# A minibinder against an Eikenella transposase

The target was a transposase from Eikenella, or possibly one domain of it. The site lay across several helices, mixing aromatic and aliphatic side chains with polar and charged ones.

Target sequence: MIDSDKELIHNQKLLQTISGVGKTTAAWLLSVLVDIDKFENSKKLISYLGLSPVIKDSGTSVRQAKISKMGDKKVRKALYYPARAACLRSKLWRPWFEQKIKQGKHPKQVYILMMCKIVKYAYAVIKTGQPFDENRHKPA

The starting minibinder, 67 residues long, met this surface with two helices: DDRDEREERIFKFLQRIFRELKKEYRKLGRKDNDFRGEYLKAMIDQFKEIFEEFEKRREKRRRERRR

Folding the sequences together gives this model.
Amino acid sequence: MIDSDKELIHNQKLLQTISGVGKTTAAWLLSVLVDIDKFENSKKLISYLGLSPVIKDSGTSVRQAKISKMGDKKVRKALYYPARAACLRSKLWRPWFEQKIKQGKHPKQVYILMMCKIVKYAYAVIKTGQPFDENRHKPA
Amino acid sequence: DDRDEREERIFKFLQRIFRELKKEYRKLGRKDNDFRGEYLKAMIDQFKEIFEEFEKRREKRRRERRR
Repeated sequence: MIDSDKELIHNQKLLQTISGVGKTTAAWLLSVLVDIDKFENSKKLISYLGLSPVIKDSGTSVRQAKISKMGDKKVRKALYYPARAACLRSKLWRPWFEQKIKQGKHPKQVYILMMCKIVKYAYAVIKTGQPFDENRHKPA
Repeated sequence: DDRDEREERIFKFLQRIFRELKKEYRKLGRKDNDFRGEYLKAMIDQFKEIFEEFEKRREKRRRERRR
């Protein structure tokens, strides 16, 4: 009750430690992560948000990407700028982005990959309570 | 219930961020056509949709309490 704003501000600051994630994107991510406990791992969350275009884990019907509360289009619209900013301006991600372009990927394809990374790291920092660690998450 | 209270807290928090976002967008003016302006506009639109959905749920709860 009374601790609500302090907790949200703390979590917003945790999310902001992720390269490319600013104050507003962090707030949006909090709205997505309010029910984080229903997701066993970040891969399930990414699938739920419709960011993994081809995941058929068991050969059953493609599950539920279209059933996400936020919708694929809304999620990509919200993450487009932070993903692009991370790719173009982050010292951590720019070399990774340039390598993907060199491999023949279009920038929009790489931005979608970066959206997945942002969601993965958002899940991790909220679950662990630890800030994003650039040295642990260096691109290979 | 506890879920309704979490939603109210998130909603009030997002409203505060939204007010700041609108002020920042207004300061950019029409002549700043950089992607920061595109970002702020996209986030404004996203928050408006979130608030509309939240208001629908809020009205549903009020009706249920009056019954």

All structures were computed, and effects on binding were inferred from these models rather than measured. Each variant carried one swap in the binder and was compared with the template, the best design up to that point.

## Facing target Tyr81, Thr25 and Thr24

Arg36Glu reversed the charge of a helix 2 residue that only grazed target Tyr81. There was reason to expect binding neither stronger nor weaker. Glu36 found no lasting partner, suggesting that charge mattered little here.

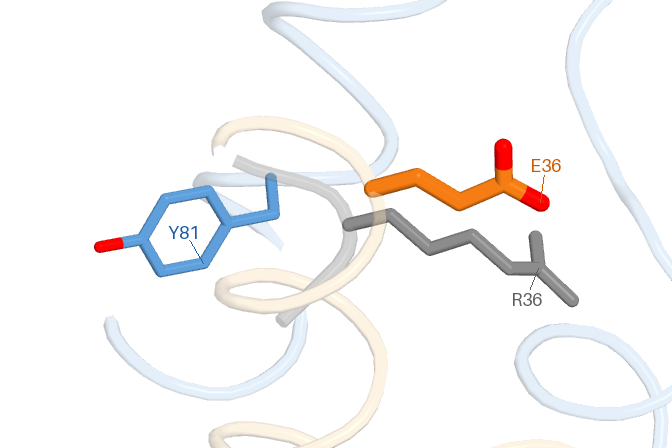
Arg36Glu near target Tyr81, with the old side chain gray, the new one orange and target residues blue. These views use one predicted model apiece and draw its polar contacts as dashes; the description keeps to bonds found in a majority of the models.

Tyr39Gln replaced a helix 2 tyrosine that hydrogen-bonded to target Thr25, including its backbone, and lay against Tyr81 and Pro82. The mutant was predicted to bind less avidly than the template. Its placement was too uncertain to read contacts from, but glutamine plausibly lacked the ring's reach and flat packing surface.

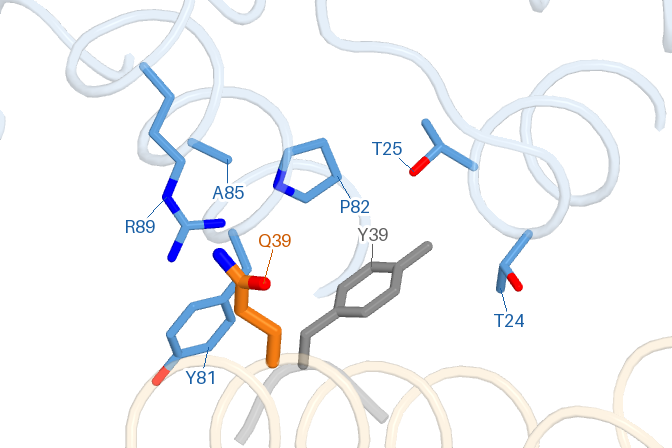
Tyr39Gln with target Thr24, Thr25, Tyr81 and Pro82.

Leu21Gln made a polar residue of the helix 1 leucine resting on target Thr24. In the models, it seemed to disfavor complex formation. Again no reliable pose emerged, so the loss of a nonpolar contact was only a possible explanation.

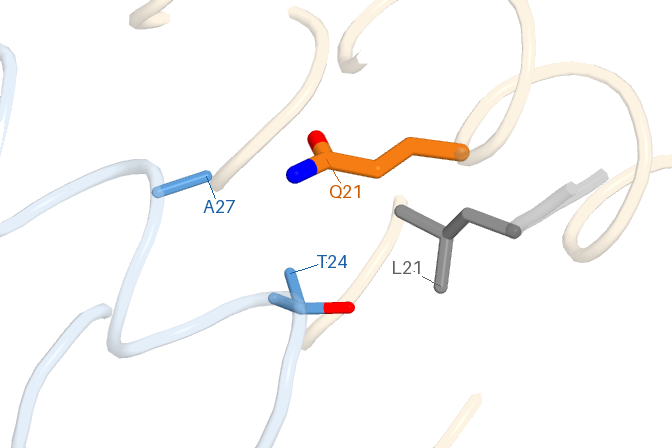
Leu21Gln with target Thr24 and Ala27.

## Around target Ser31 and Asp35

Ile50Arg lengthened a helix 2 side chain that just brushed target Trp28 and Ser31. Predicted engagement of the target intensified, and this variant became the template. Arg50 lay against Ser31 and hydrogen-bonded to it, backbone included, while binder Arg57 gained a salt bridge to target Asp35. Arginine's long stem and hydrogen-donating tip probably reached polar groups that isoleucine could not use.

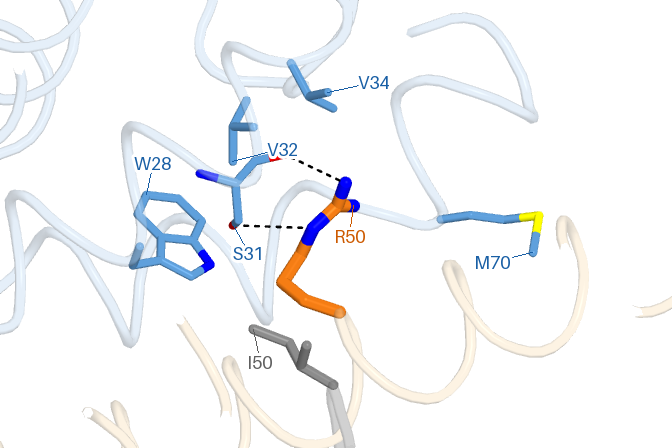
Ile50Arg with target Trp28, Ser31, Val32 and Val34.

Arg3Lys altered a helix 1 residue that formed a salt bridge with target Asp35 but also sat near the positive Lys38. Carrying it, the binder was expected to attach with equal firmness, and the template stayed. Lys3 kept no steady contact, so attraction and repulsion may have been lost together.

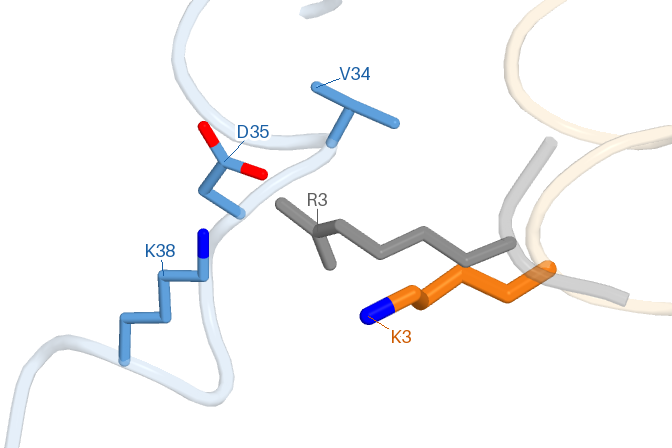
Arg3Lys with target Val34, Asp35 and Lys38.

## The middle and ends of the binder helices

Tyr39Ala cut back to a methyl group the side chain that touched target Thr25, Tyr81 and Pro82. There was reason to expect far weaker binding. Ala39 reached only target Ala78, and binder Leu14, Gln46 and Phe47 each lost a contact, despite gains elsewhere. Together with the glutamine variant, this suggested that tyrosine's ring and hydroxyl helped seat the binder, though their separate roles remained untested.

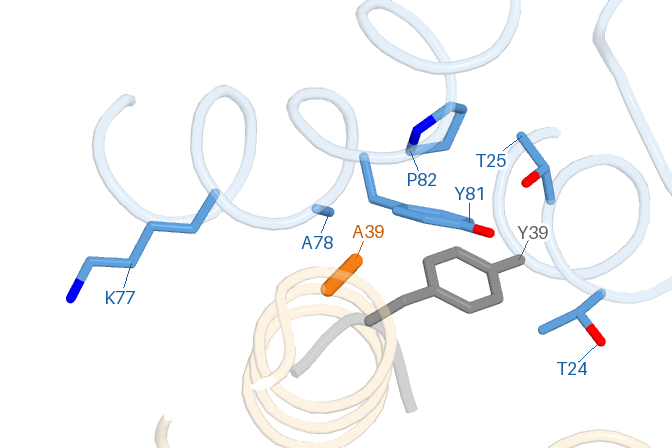
Tyr39Ala with target Thr25, Ala78, Tyr81 and Pro82.

Arg61Phe put an aromatic ring late in helix 2, where arginine had no regular target partner. The mutant was predicted to bind about as the template did. Phe61 also stayed clear of the target, apparently too distant to contribute.

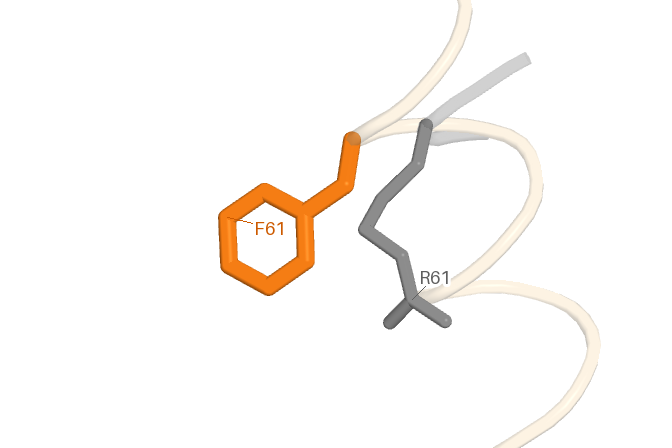
Arg61Phe, with no target residue near enough to draw.

Arg6Trp enlarged a helix 1 residue that skimmed target Val34. It seemed to leave modelled complex formation unaffected, and was not kept. Trp6 did settle against target Glu7 and Leu8, but this added packing, perhaps too peripheral, brought no evident benefit.

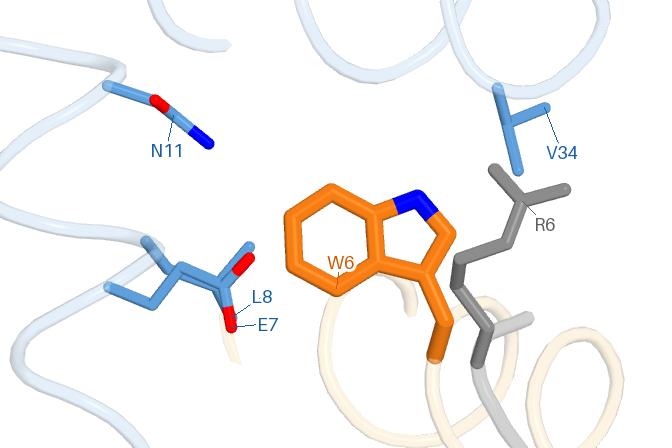
Arg6Trp with target Glu7, Leu8, Asn11 and Val34.

## Helix 2 beside target Val34 and Asp35

Phe54Leu shrank a side chain that rested on target Ser31 and Val34. Computed engagement waned. Leu54 made no persistent contact, and binder Arg50 lost a hydrogen bond to Ser31. Leucine was probably too short to span the gap.

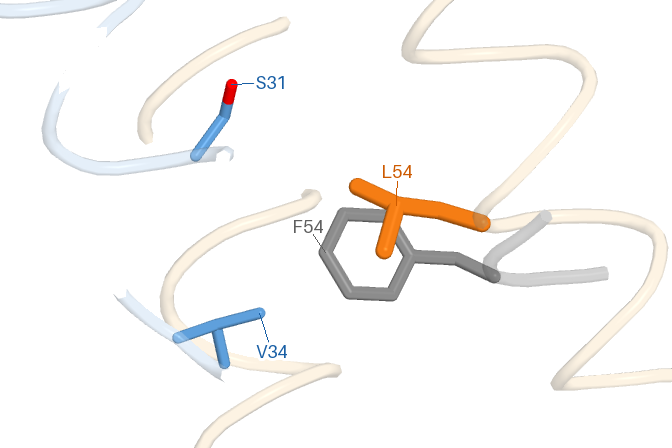
Phe54Leu with target Ser31 and Val34.

Phe54Trp placed a larger ring at that same contact with Ser31 and Val34. Carrying it, the binder was expected to attach less firmly. Trp54 also failed to hold the target, and the same Arg50 hydrogen bond disappeared. Since smaller and larger side chains both fell short, phenylalanine's shape seemed to matter, perhaps partly by supporting Arg50 one turn away.

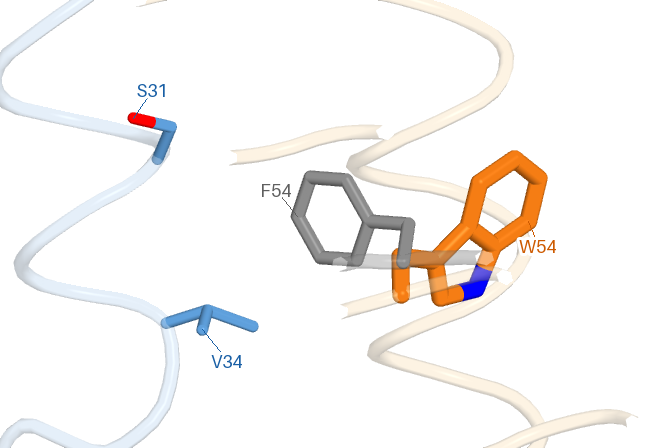
Phe54Trp with target Ser31 and Val34.

Arg57Pro replaced the helix 2 arginine paired with target Asp35. There was reason to expect weaker binding. The salt bridge vanished and Pro57 offered no substitute. Proline also disrupts helices, so the lost charge could not be assigned all the blame.

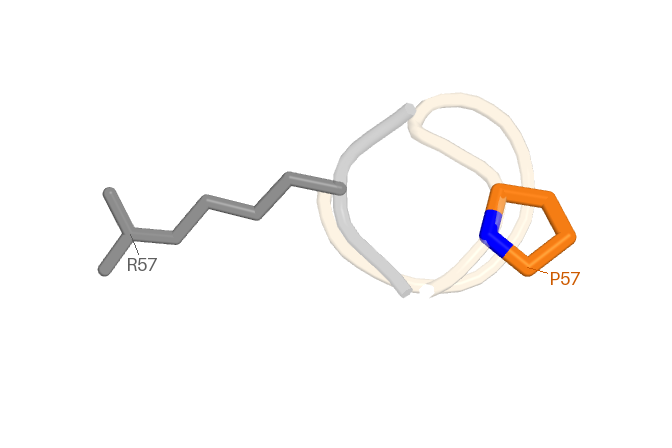
Arg57Pro, with the old binder overlaid on the new pose and no target residue near enough to draw.

## The Tyr81 patch and the Ser31 flank

Arg36Tyr changed a residue that had no steady target contact in the current template. The mutant was predicted to bind more avidly and became the new template. Tyr36 packed against target Tyr81, and binder Ala42 reached target Ala78, although binder Gln46 and Glu49 lost packing against Lys74. An aromatic face likely suited Tyr81 better than either arginine or glutamate had.

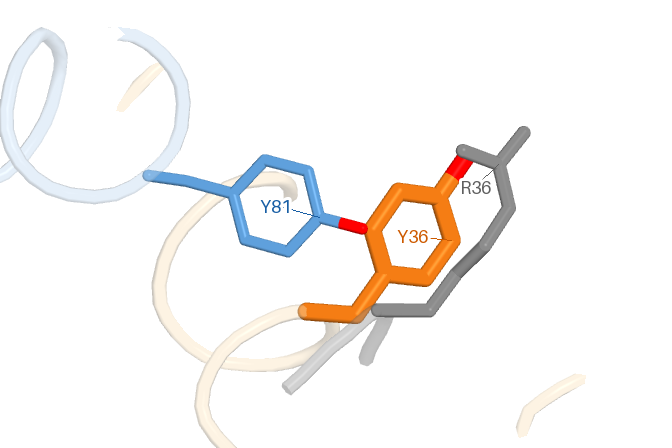
Arg36Tyr with target Tyr81.

Phe35Asp substituted a small acid for a helix 2 ring lying on target Tyr80, Tyr81 and Arg84. Relative to the template, it seemed to leave predicted complex formation unaffected, and was not adopted. Asp35 of the binder formed a salt bridge with target Arg84, which may have offset the lost packing.

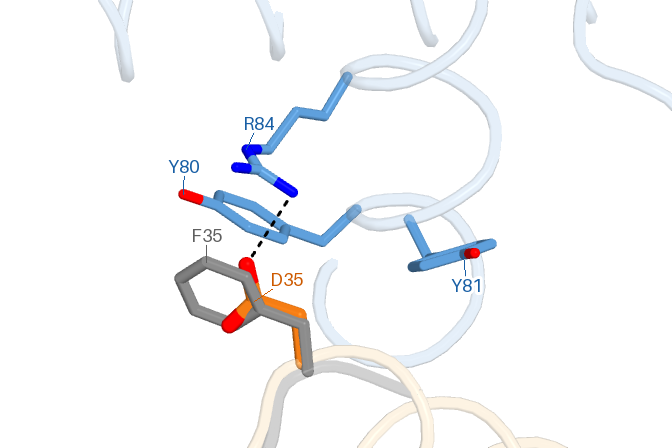
Phe35Asp with target Tyr80, Tyr81 and Arg84.

Arg50Gln shortened and neutralized the side chain that hydrogen-bonded to target Ser31 and packed against Ser31 and Val32. Modelled engagement waned. Gln50 still touched Ser31 but without the hydrogen bonds, and binder Phe54 lost its hold on Ser31 and Val34. Polarity alone apparently did not suffice without arginine's reach, and positions 50 and 54 again seemed interdependent.

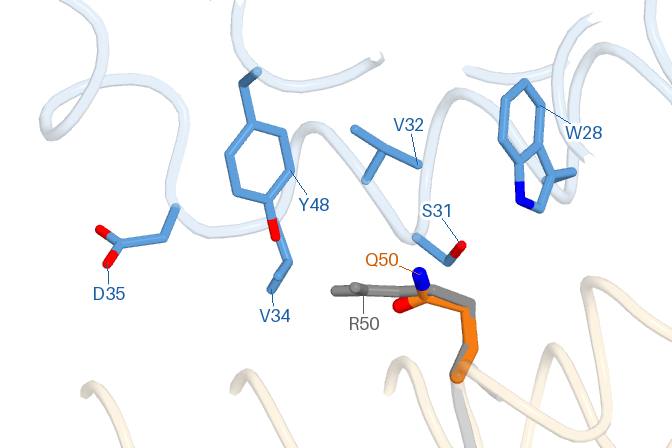
Arg50Gln with target Trp28, Ser31, Val32 and Val34.

Phe35Tyr added a hydroxyl to the ring facing target Tyr80, Tyr81 and Arg84. Carrying it, the binder was expected to attach about as firmly, so phenylalanine stayed. Tyr35 retained the packing on Tyr81 and Arg84, though not Tyr80, and its hydroxyl found no evident partner.

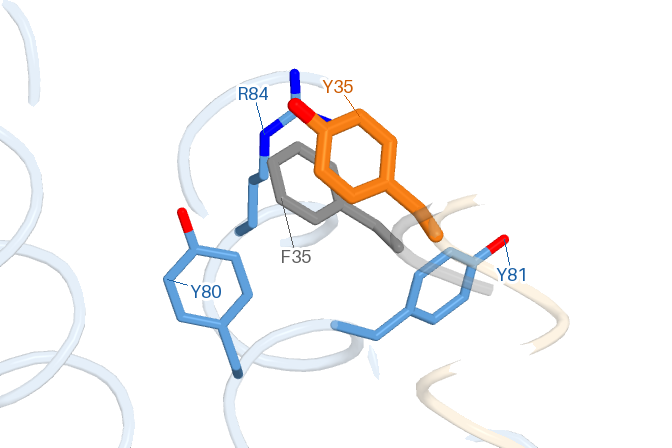
Phe35Tyr with target Tyr80, Tyr81 and Arg84.

Arg6Glu reversed a helix 1 charge that by now made no consistent target contact. There was reason to expect no real change in binding. Glu6 was likewise unengaged, and the position appeared tolerant of basic, acidic and aromatic residues.

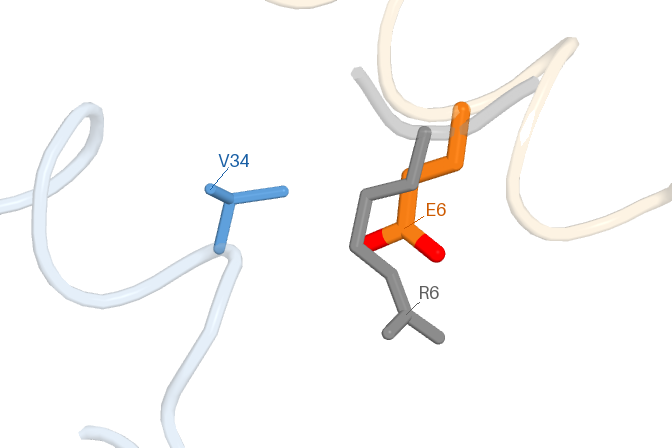
Arg6Glu near target Val34.

## Beside target Trp28

Gln46Leu replaced a helix 2 glutamine that leaned on target Trp28 and hydrogen-bonded to it. The mutant was predicted to bind more avidly than the template and was carried forward. Leu46 nestled among target Trp28, Lys74, Val75 and Ala78, and binder Arg50 gained packing on Trp28. These neighbors, including the lysine's hydrocarbon stem, offered a largely nonpolar surface, and covering it probably outweighed the lost hydrogen bond.

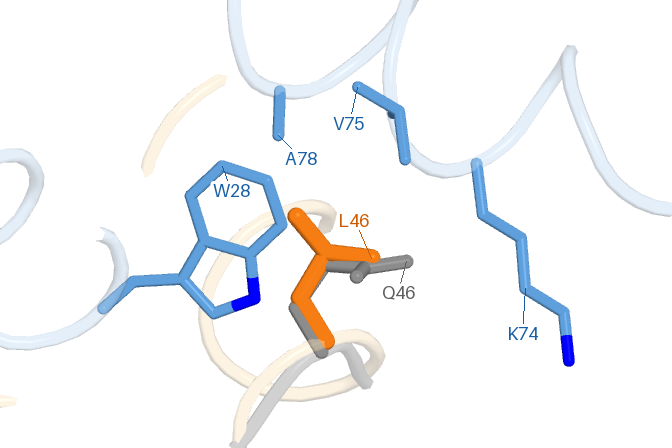
Gln46Leu with target Trp28, Lys74, Val75 and Ala78.

## The whole interface

The best design was Arg36Tyr+Gln46Leu+Ile50Arg. Its interface was modelled with confidence, and its predicted binding was far better than that of the starting design.

Final sequence: DDRDEREERIFKFLQRIFRELKKEYRKLGRKDNDFYGEYLKAMIDLFKERFEEFEKRREKRRRERRR

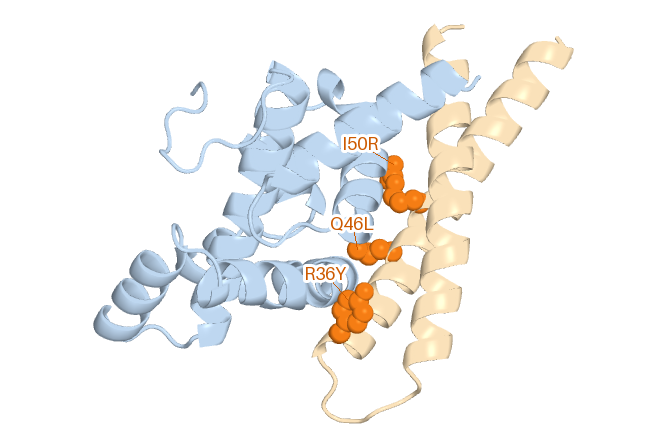
The final complex, with the target pale blue, the binder pale orange and side chains that differ from the start as orange spheres.

The predictions favored a binder whose helix 2 matched the target patch by patch. They called for tyrosine at 39, between target Thr25, Tyr81 and Pro82, another tyrosine at 36 against Tyr81, and nonpolar leucine at 46 beside Trp28. Farther along, they favored arginine at 50 to hydrogen-bond with target Ser31, phenylalanine at 54 against Ser31 and Val34, and arginine at 57 opposite Asp35.

On helix 1, leucine was preferred at 21, against target Thr24. Binder Ile10, Phe13, Leu14 and Ile17, with Met43 and Phe47 on helix 2, supplied further nonpolar packing but were never varied. Positions 3, 6, 35 and 61 tolerated the swaps tried.

The changes to avoid, by these predictions, were removing the tyrosine at 39, putting glutamine at 21 or 50, shrinking or enlarging the ring at 54, and placing proline at 57.